# Fitting a nanobody to a DUF2023 protein

The chemical problem at this site is to cover hydrophobic side chains while satisfying the polar groups around them. The target, a DUF2023 domain-containing protein from Methanosarcinaceae, presents isoleucine, leucine and proline along a helix and a strand, among asparagines and charged residues. A polar group that loses its water on binding generally needs a new hydrogen-bond partner.

Target sequence: MRCIQLNKSTEKLLKRSLDGNMQVFMHHIYEFQKGLRDLILHTTHIRFLNDITATLQKKDIPYIIHPVGEKNINVFFGNEKCIRVINNIGNKKLSQYTDEEDFILGIMLGYDRLQQCERYIQRKNGSSKVEELIG

Starting nanobody: QVQLVESGGGLVQPGGSLRLSCAASRSTSNIIWTGWYRQAPGKERESVASHQRTGLINYADSVKGRFTISRDNAKNTVYLQMNSLKPEDTAVYYCTTYVIDDRELSWGQGTQVTVSS

Predicted structure:
Amino acid sequence: MRCIQLNKSTEKLLKRSLDGNMQVFMHHIYEFQKGLRDLILHTTHIRFLNDITATLQKKDIPYIIHPVGEKNINVFFGNEKCIRVINNIGNKKLSQYTDEEDFILGIMLGYDRLQQCERYIQRKNGSSKVEELIG
Amino acid sequence: QVQLVESGGGLVQPGGSLRLSCAASRSTSNIIWTGWYRQAPGKERESVASHQRTGLINYADSVKGRFTISRDNAKNTVYLQMNSLKPEDTAVYYCTTYVIDDRELSWGQGTQVTVSS
């Protein structure tokens, strides 16, 4: 097994990329505080968990953390009622959500209702590589 | 990085109880997230219970009403009380935590729970 060490320039680029992720997170907070969204899902590396939770706690924003694998987290934050629903669905991969749970999430995230209905129908029909079938 | 040691596993008959402990090498008062996972042979690891600093507690549907997660900050220990055990609860149980200063999840090595007549 070989260890590959990053040079100083590459490390700097990685730090800027990670800082950009926090900027996206802060923009999501702005959207929530302006009332544009009721629930936000922010997916990031687990190393940011402390910074994210400190920020959310300081601003009194409800949140729930779901670890994703060993290195990533899904951070849900927003309205307390939405957080209660996410907690009830449970700590699992988004890919493991049932069709109903996926639909509930999409609606809470503020996605277009008709597009979410369409997504639900497609998922319920079990398509993979096949075009939509009416059954 | 915090070190975690699970204990309390063993062989128990269906309907019995076990209490798993997860001792942390330093203060647990700064835990952002803690949880118990389990893995049965040939299956993927699954979340059993979690407790977050916000007070939110979650249980997998298969254990709801039977298992209780808790912690004792004075002892730096996280617990999983398992009641009404069933054969399908047989697995290796792992605790995990995220402490403020560590920036990573820490995992214990696991403790075996076997539910069999």

All structures and binding outcomes here are computational predictions, not measurements. Each mutant is compared with the parent sequence, the best design so far, and its swaps carry forward only where stated. Target residues are always labelled as such, and all others belong to the nanobody. Numbering is sequential along each chain, not by an antibody scheme.

## R53K, N58V, R103H and L105T

In CDR2, R53 hydrogen-bonds to target Q57, and N58 to the backbone of target N87. In CDR3, R103 lies against target R47, and L105 against target I46 and P67.

With these four swaps introduced, predicted affinity falls sharply. The nanobody shifts: K53 bonds to target N87, V58 meets target L49 and N50, H103 and T105 contribute little contact, and W33 leaves target I65 and P67. No single swap can be blamed.

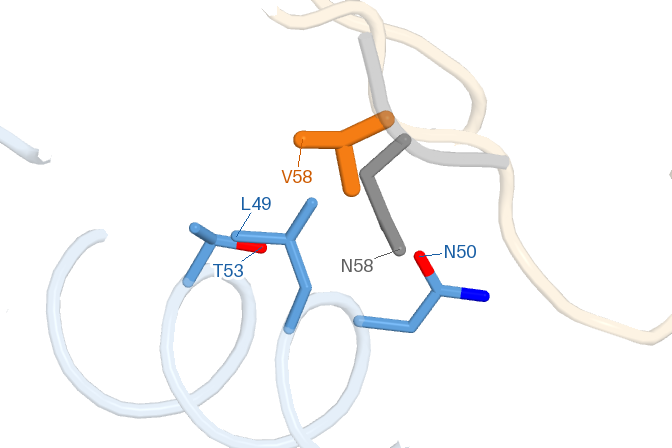
N58V near target L49, N50 and T53, with the old binder overlaid on the new pose (old side chain gray, new orange, target blue). These views use one predicted model apiece and draw its polar contacts as dashes; the description keeps to bonds found in a majority of the models.

## S29D and R103E

S29 in CDR1 has no stable partner, while R103 rests on target R47. Both become acidic.

The mutant's predicted affinity decreases. D29 stays free, and E103 only grazes target H45, I46 and K71. L105 and W107 gain hydrogen bonds to target E70, but these may not repay the bonds lost from R53 to target Q57 and from the I100 backbone to target N50.

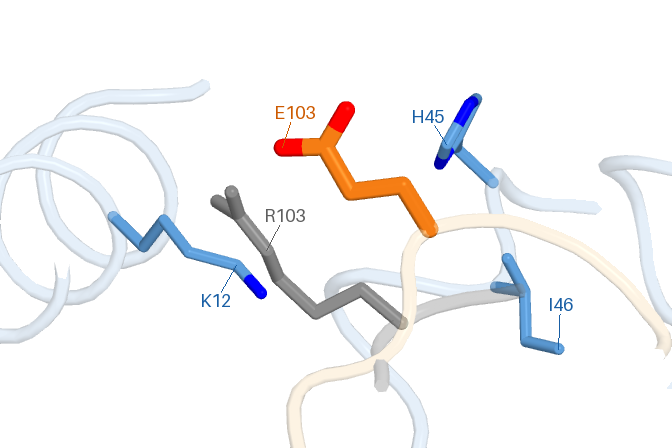
R103E near target K12, H45 and I46, with the old binder overlaid on the new pose.

## Q52V, T54I, Y98L and L105R

Q52 in CDR2 and Y98 in CDR3 hydrogen-bond to the target backbone, at I65 and I46 respectively. T54 touches target Y63, and L105 covers target I46 and P67.

In terms of predicted binding, this mutant is a large step backward. No reliable pose emerges. Removing hydrogen-bonding groups and placing a charge on a hydrophobic patch are both plausible causes.

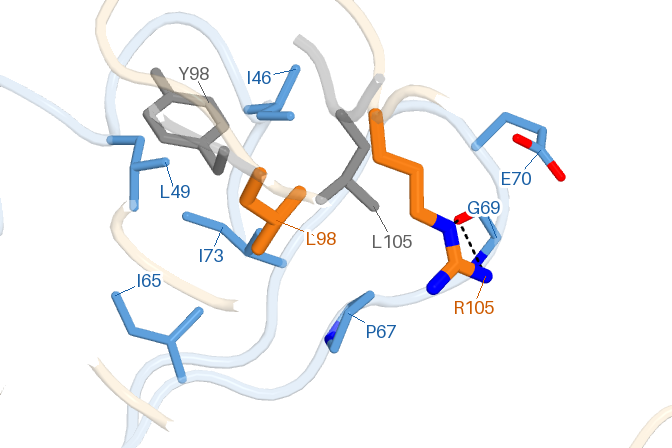
Y98L and L105R with target I46, L49, I65 and P67.

## R53W and L105Y

Aromatic rings replace R53, which bonds to target Q57, and L105, which sits on target I46 and P67.

Modelling places the pair far below the parent sequence. The binding geometry is uncertain, so a poor fit of either ring is only a guess.

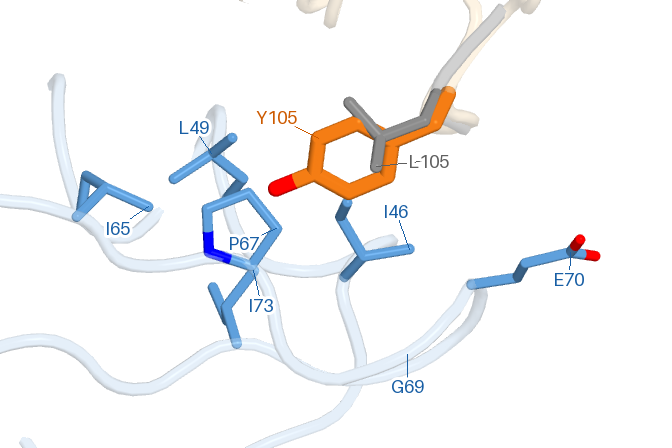
L105Y overlaid on the earlier pose, near target I46, P67 and E70.

## Q52L, R53Q, Y98V and I100L

All four original residues make hydrogen bonds: Q52 to target I65, R53 to target Q57, Y98 to target I46, and I100, through its backbone, to target N50.

With these swaps introduced, computed affinity drops steeply, and the nanobody cannot be placed reliably. As in the earlier mutant that made positions 52 and 98 aliphatic, lost bonds to the target backbone may be responsible.

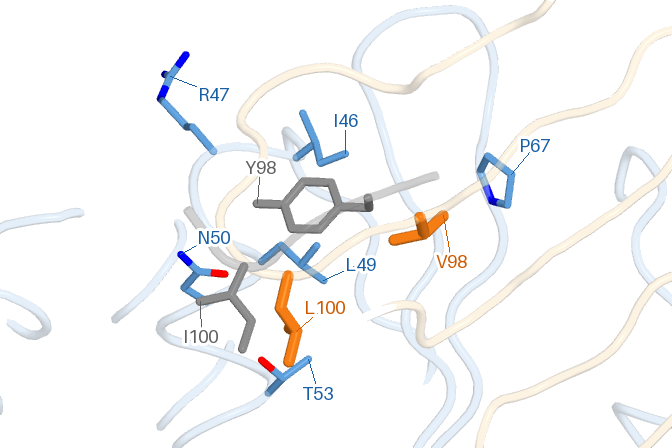
Y98V and I100L with target I46, L49 and N50.

## I32L and S50T

I32 in CDR1 contacts target L49 and N50, while S50 in CDR2 has no lasting contact. One swap moves a branch point and the other adds a methyl group.

The mutant's predicted affinity increases. L32 reaches target L49, T53 and I65, and T50 settles against target N91. Better packing at either position may outweigh the loss of the bonds from R53 to target Q57 and Y98 to target I46. Both swaps enter the parent sequence.

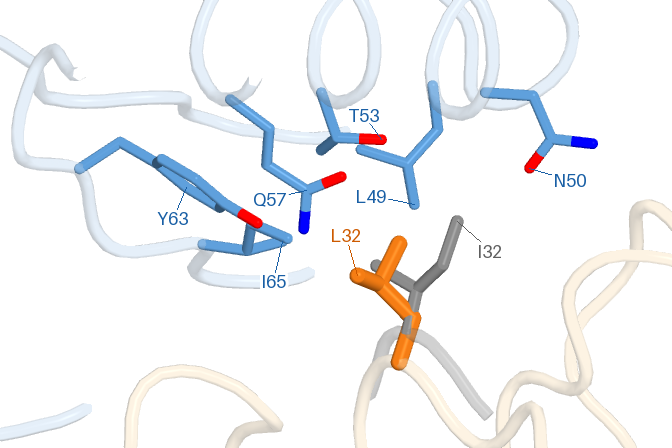
I32L among target L49, N50, T53 and I65.

## T50S, L56Q, R103Y and L105Y

In CDR2, T50 touches target N91, and L56 touches target I64 and N87. R103 now lies on target N50, with L105 still on target I46 and P67.

For predicted binding, this set is a major step backward, with no dependable pose. L105Y recurs from another poor mutant, though making position 56 polar beside an isoleucine could also be costly.

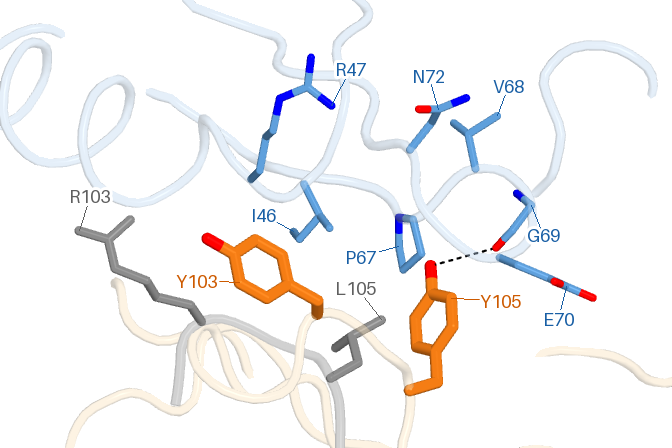
L105Y and R103Y with target I46, R47, P67 and E70.

## T50S, R53S, Y98I and V99A

Four side chains shrink. T50 contacts target N91, R53 only brushes target Q57, and V99 in CDR3 has no steady partner. Y98 covers target I46 and L49 and bonds to target N50.

The prediction puts this mutant about level with the parent sequence. Both serines make marginal contact and A99 makes no steady one, but I98 still covers target I46 and L49. Position 98 apparently can do its packing without a ring.

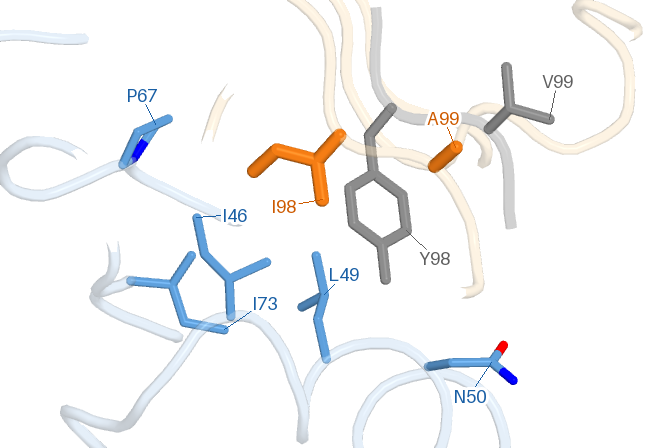
Y98I and V99A with target I46, L49 and N50.

## N58E, Y98I, V99A and E104Y

N58 hydrogen-bonds to target N87 and N91 and rests on target G90. Y98 contacts target I46, L49 and N50, while V99 and E104 in CDR3 lack stable partners.

With these swaps introduced, predicted affinity rises, and all four carry forward. In a shifted pose, E58 bonds to target H66, and R53 gains bonds to target N50 and T53. I98 keeps the hydrophobic contacts, and Y104 skims target I46, E70 and K71. Since Y98I and V99A also appear in the preceding, level mutant, N58E or E104Y may supply the gain, but neither is isolated.

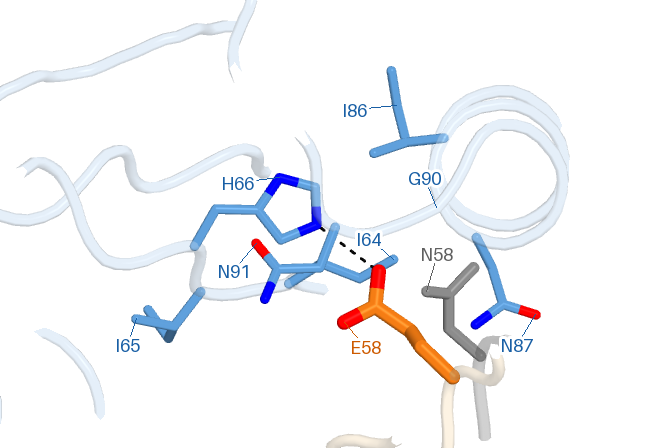
N58E near target H66, N87, G90 and N91.

## D102T and L105Y

D102 in CDR3 grazes target I46 and R47. L105 covers target I46 and P67 and shares a backbone hydrogen bond with target E70.

The mutant's expected affinity decreases greatly. T102 has no steady contact. Y105 keeps the packing and bonds to the backbone of target N72, but R53 loses its bonds to target N50 and T53. Accommodating the ring may disturb the interface elsewhere.

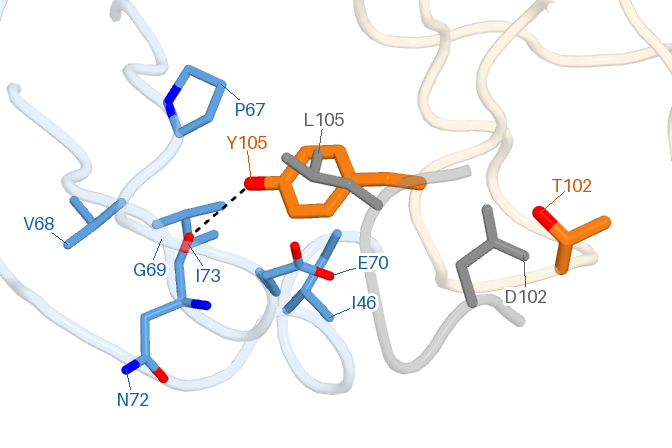
L105Y and D102T with target I46, P67, E70 and N72.

## E58N and I100K

E58, bonded to target H66, reverts to asparagine. I100, in light contact with target N50, becomes lysine.

In predicted binding, this is neither a clear gain nor a loss. N58 bonds to the backbone of target N87, and K100 lies against target N50. Either position 58 has two comparable options, or the swaps offset each other.

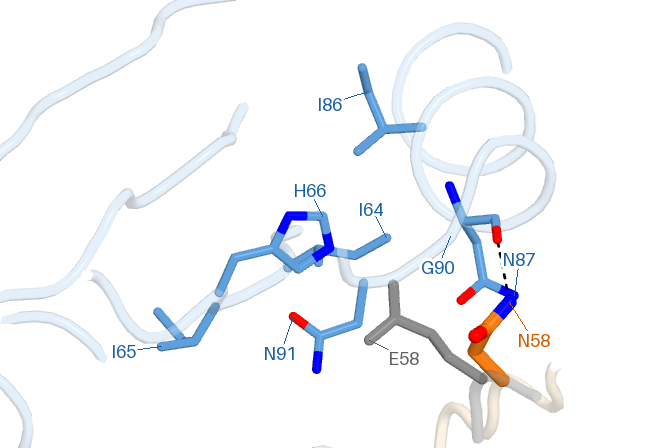
E58N near target H66, N87 and G90.

## L32Y, R53E, I57N and D102Q

L32 touches target L49 and N50, and R53 bonds to target N50, T53 and Q57. I57 in CDR2 bonds through its backbone to target N87, while D102 skims target I46 and R47.

Modelling ranks this mutant roughly level with the parent sequence. Y32 keeps the packing and adds a bond to target N50, perhaps compensating for E53 bonding only to target Q57. Contacts at 57 and 102 are unchanged, as suits a backbone bond and a peripheral residue.

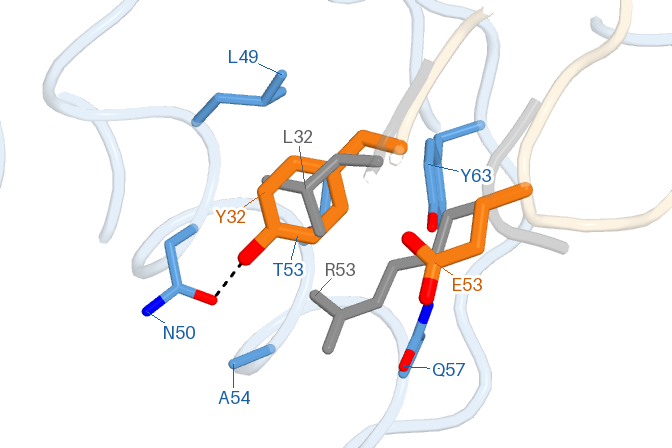
R53E and L32Y with target L49, N50, T53 and Q57.

## Q52L and R53S

Q52 lies along target I64 and I65 and bonds to the latter's backbone. R53 bonds to target N50, T53 and Q57.

With both swaps introduced, modelled affinity plunges, and no trustworthy pose remains. R53S is tolerated in an earlier mutant, so suspicion falls on Q52L: leucine approaches glutamine in size but has no amide to bond to the strand.

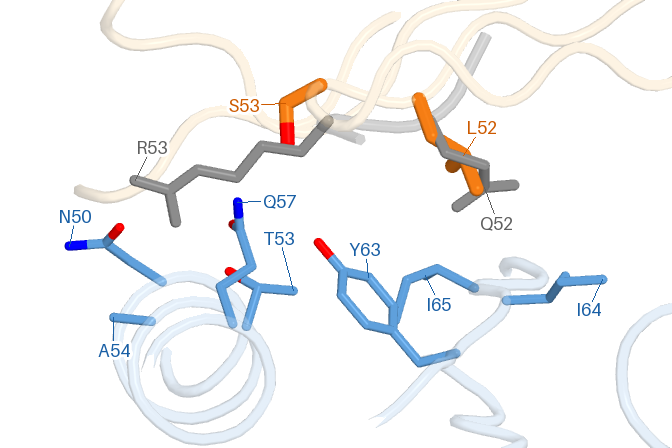
R53S and Q52L overlaid on the earlier pose, near target N50, Q57, I64 and I65.

## L32I and I100Q

L32, on target L49 and N50, returns to isoleucine. I100, scarcely reaching target N50, becomes glutamine.

Predicted affinity is essentially maintained. I32 keeps the same partners, and Q100 rests on target N50, possibly balancing the bond that R53 loses to that residue.

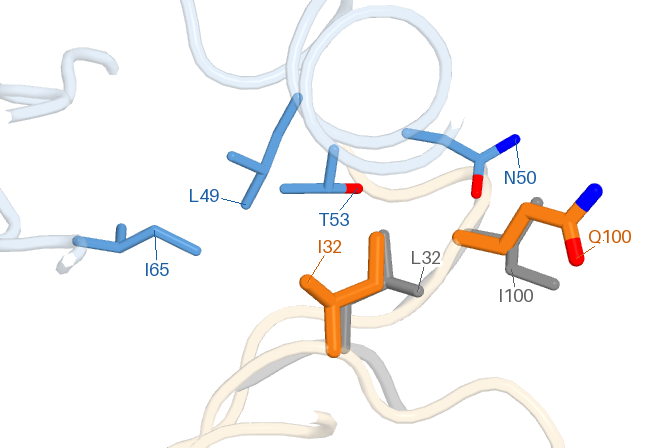
L32I and I100Q with target L49, N50, T53 and I65.

## R53S and R103E

R53 bonds to target N50, T53 and Q57, while R103 sits near the like charge of target R47.

For computed binding, the pair brings no real gain or loss. S53 bonds to target Q57 and Y63, and E103 only brushes target H45, I46, R47 and K71. No salt bridge forms, which may explain why reversing the charge brings no evident benefit.

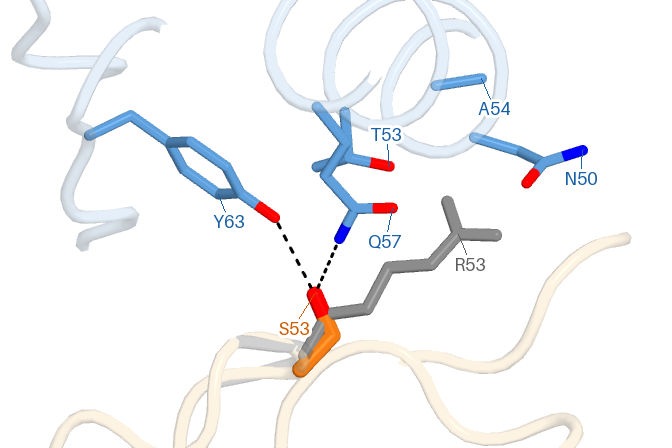
R53S near target N50, T53, Q57 and Y63.

## L32P, W33Y, I100Y and L105Y

In CDR1, L32 contacts target L49 and N50, while W33 covers target I65 and P67 and bonds to the former's backbone. I100 grazes target N50, and L105 covers target I46 and P67.

The prediction places this mutant far below the parent sequence. P32 retains only target L49, and Y33 gives up target I65 while bonding to target N91. Y100 and Y105 bond to target N50 and N72, respectively. The lost strand bond, a proline in the loop and the ring at 105 could each contribute.

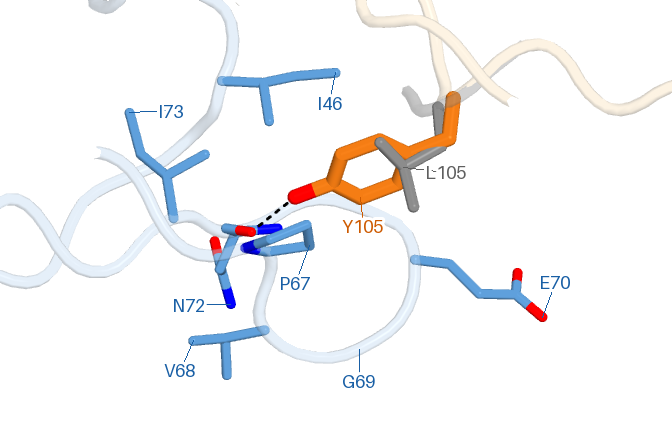
L105Y near target I46, P67, E70 and N72.

## I100L and Y104K

Both original residues make only glancing contacts in CDR3: I100 with target N50, and Y104 with target I46, E70 and K71.

With this pair introduced, predicted affinity rises, and both swaps join the parent sequence. L100 packs against target N50, K104 remains peripheral, and R53 loses its bond to target Q57. Leucine's shape may help, but lysine and glutamine make the same contact in level mutants, so contacts do not fully explain the gain.

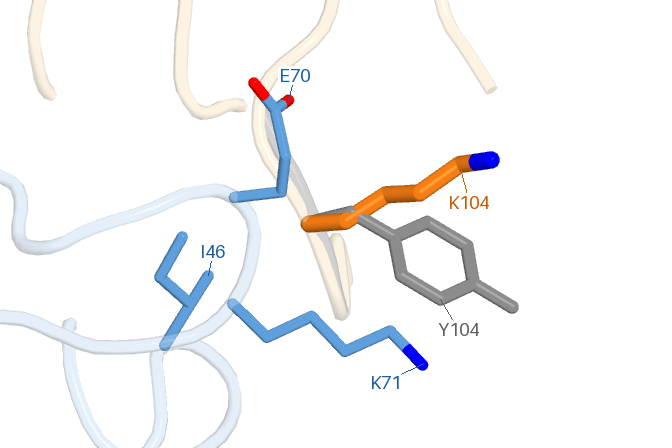
Y104K near target I46, E70 and K71.

## L32I, T50N, T54I and E58A

L32 touches target L49 and N50, T50 touches target N91, and T54 touches target Q57 and Y63. E58 bonds to target H66 and rests on target N87.

The mutant's computed affinity decreases. I32 keeps only target L49, I54 keeps only target Y63, and the new residues at 50 and 58 hardly make contact. R53 also loses its bonds to target N50 and T53. Several small losses probably add up.

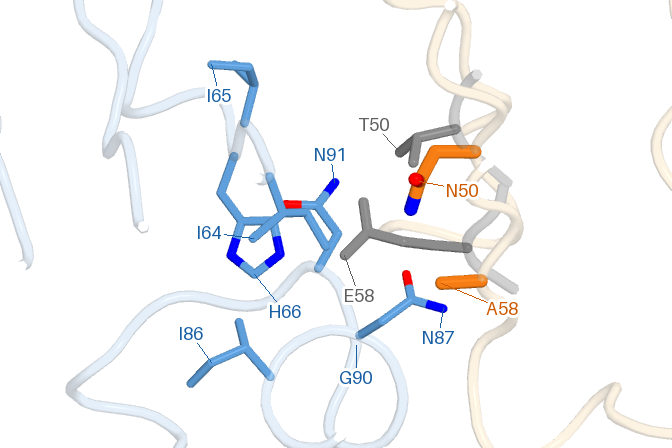
E58A and T50N with target H66, N87, G90 and N91.

## The resulting design and what the target wants

The best design is the I100L and Y104K mutant, predicted to bind far better than the starting nanobody. Relative to that start, it carries I32L, S50T, N58E, Y98I, V99A, I100L and E104K.

Final sequence: QVQLVESGGGLVQPGGSLRLSCAASRSTSNILWTGWYRQAPGKERESVATHQRTGLIEYADSVKGRFTISRDNAKNTVYLQMNSLKPEDTAVYYCTTIALDDRKLSWGQGTQVTVSS

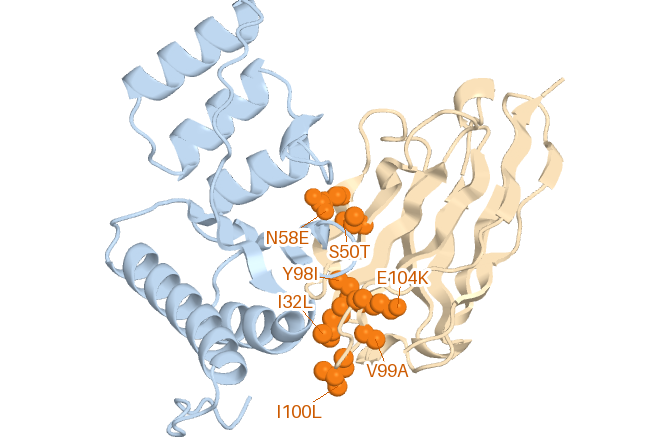
The final complex, with the target pale blue, the binder pale orange and side chains that differ from the start as orange spheres.

The predictions favor side chains that both cover the target strand and hydrogen-bond to it, as W33 and Q52 do at target I65. Around them they favor aliphatic packing: L32 and I98 on target L49, L100 on target N50, L56 on target I64, and especially L105 on target I46 and P67.

At the polar rim, the favored design sets Y37, S47 and T50 against target N91 and E58 against target H66. The framework adds a salt bridge from E44 to target K93 and a hydrogen bond from W107 to target E70. Positions 32, 53 and 100 accept varied side chains in suitable combinations.

The predictions argue against an aliphatic residue at 52, against tyrosine, threonine or arginine at 105, and against thinning several rim contacts at once. Every mutant that replaces Q52 or L105 fares far worse, although each also carries other swaps. The models therefore favor keeping that glutamine and leucine while adjusting the packing and hydrogen bonds around them.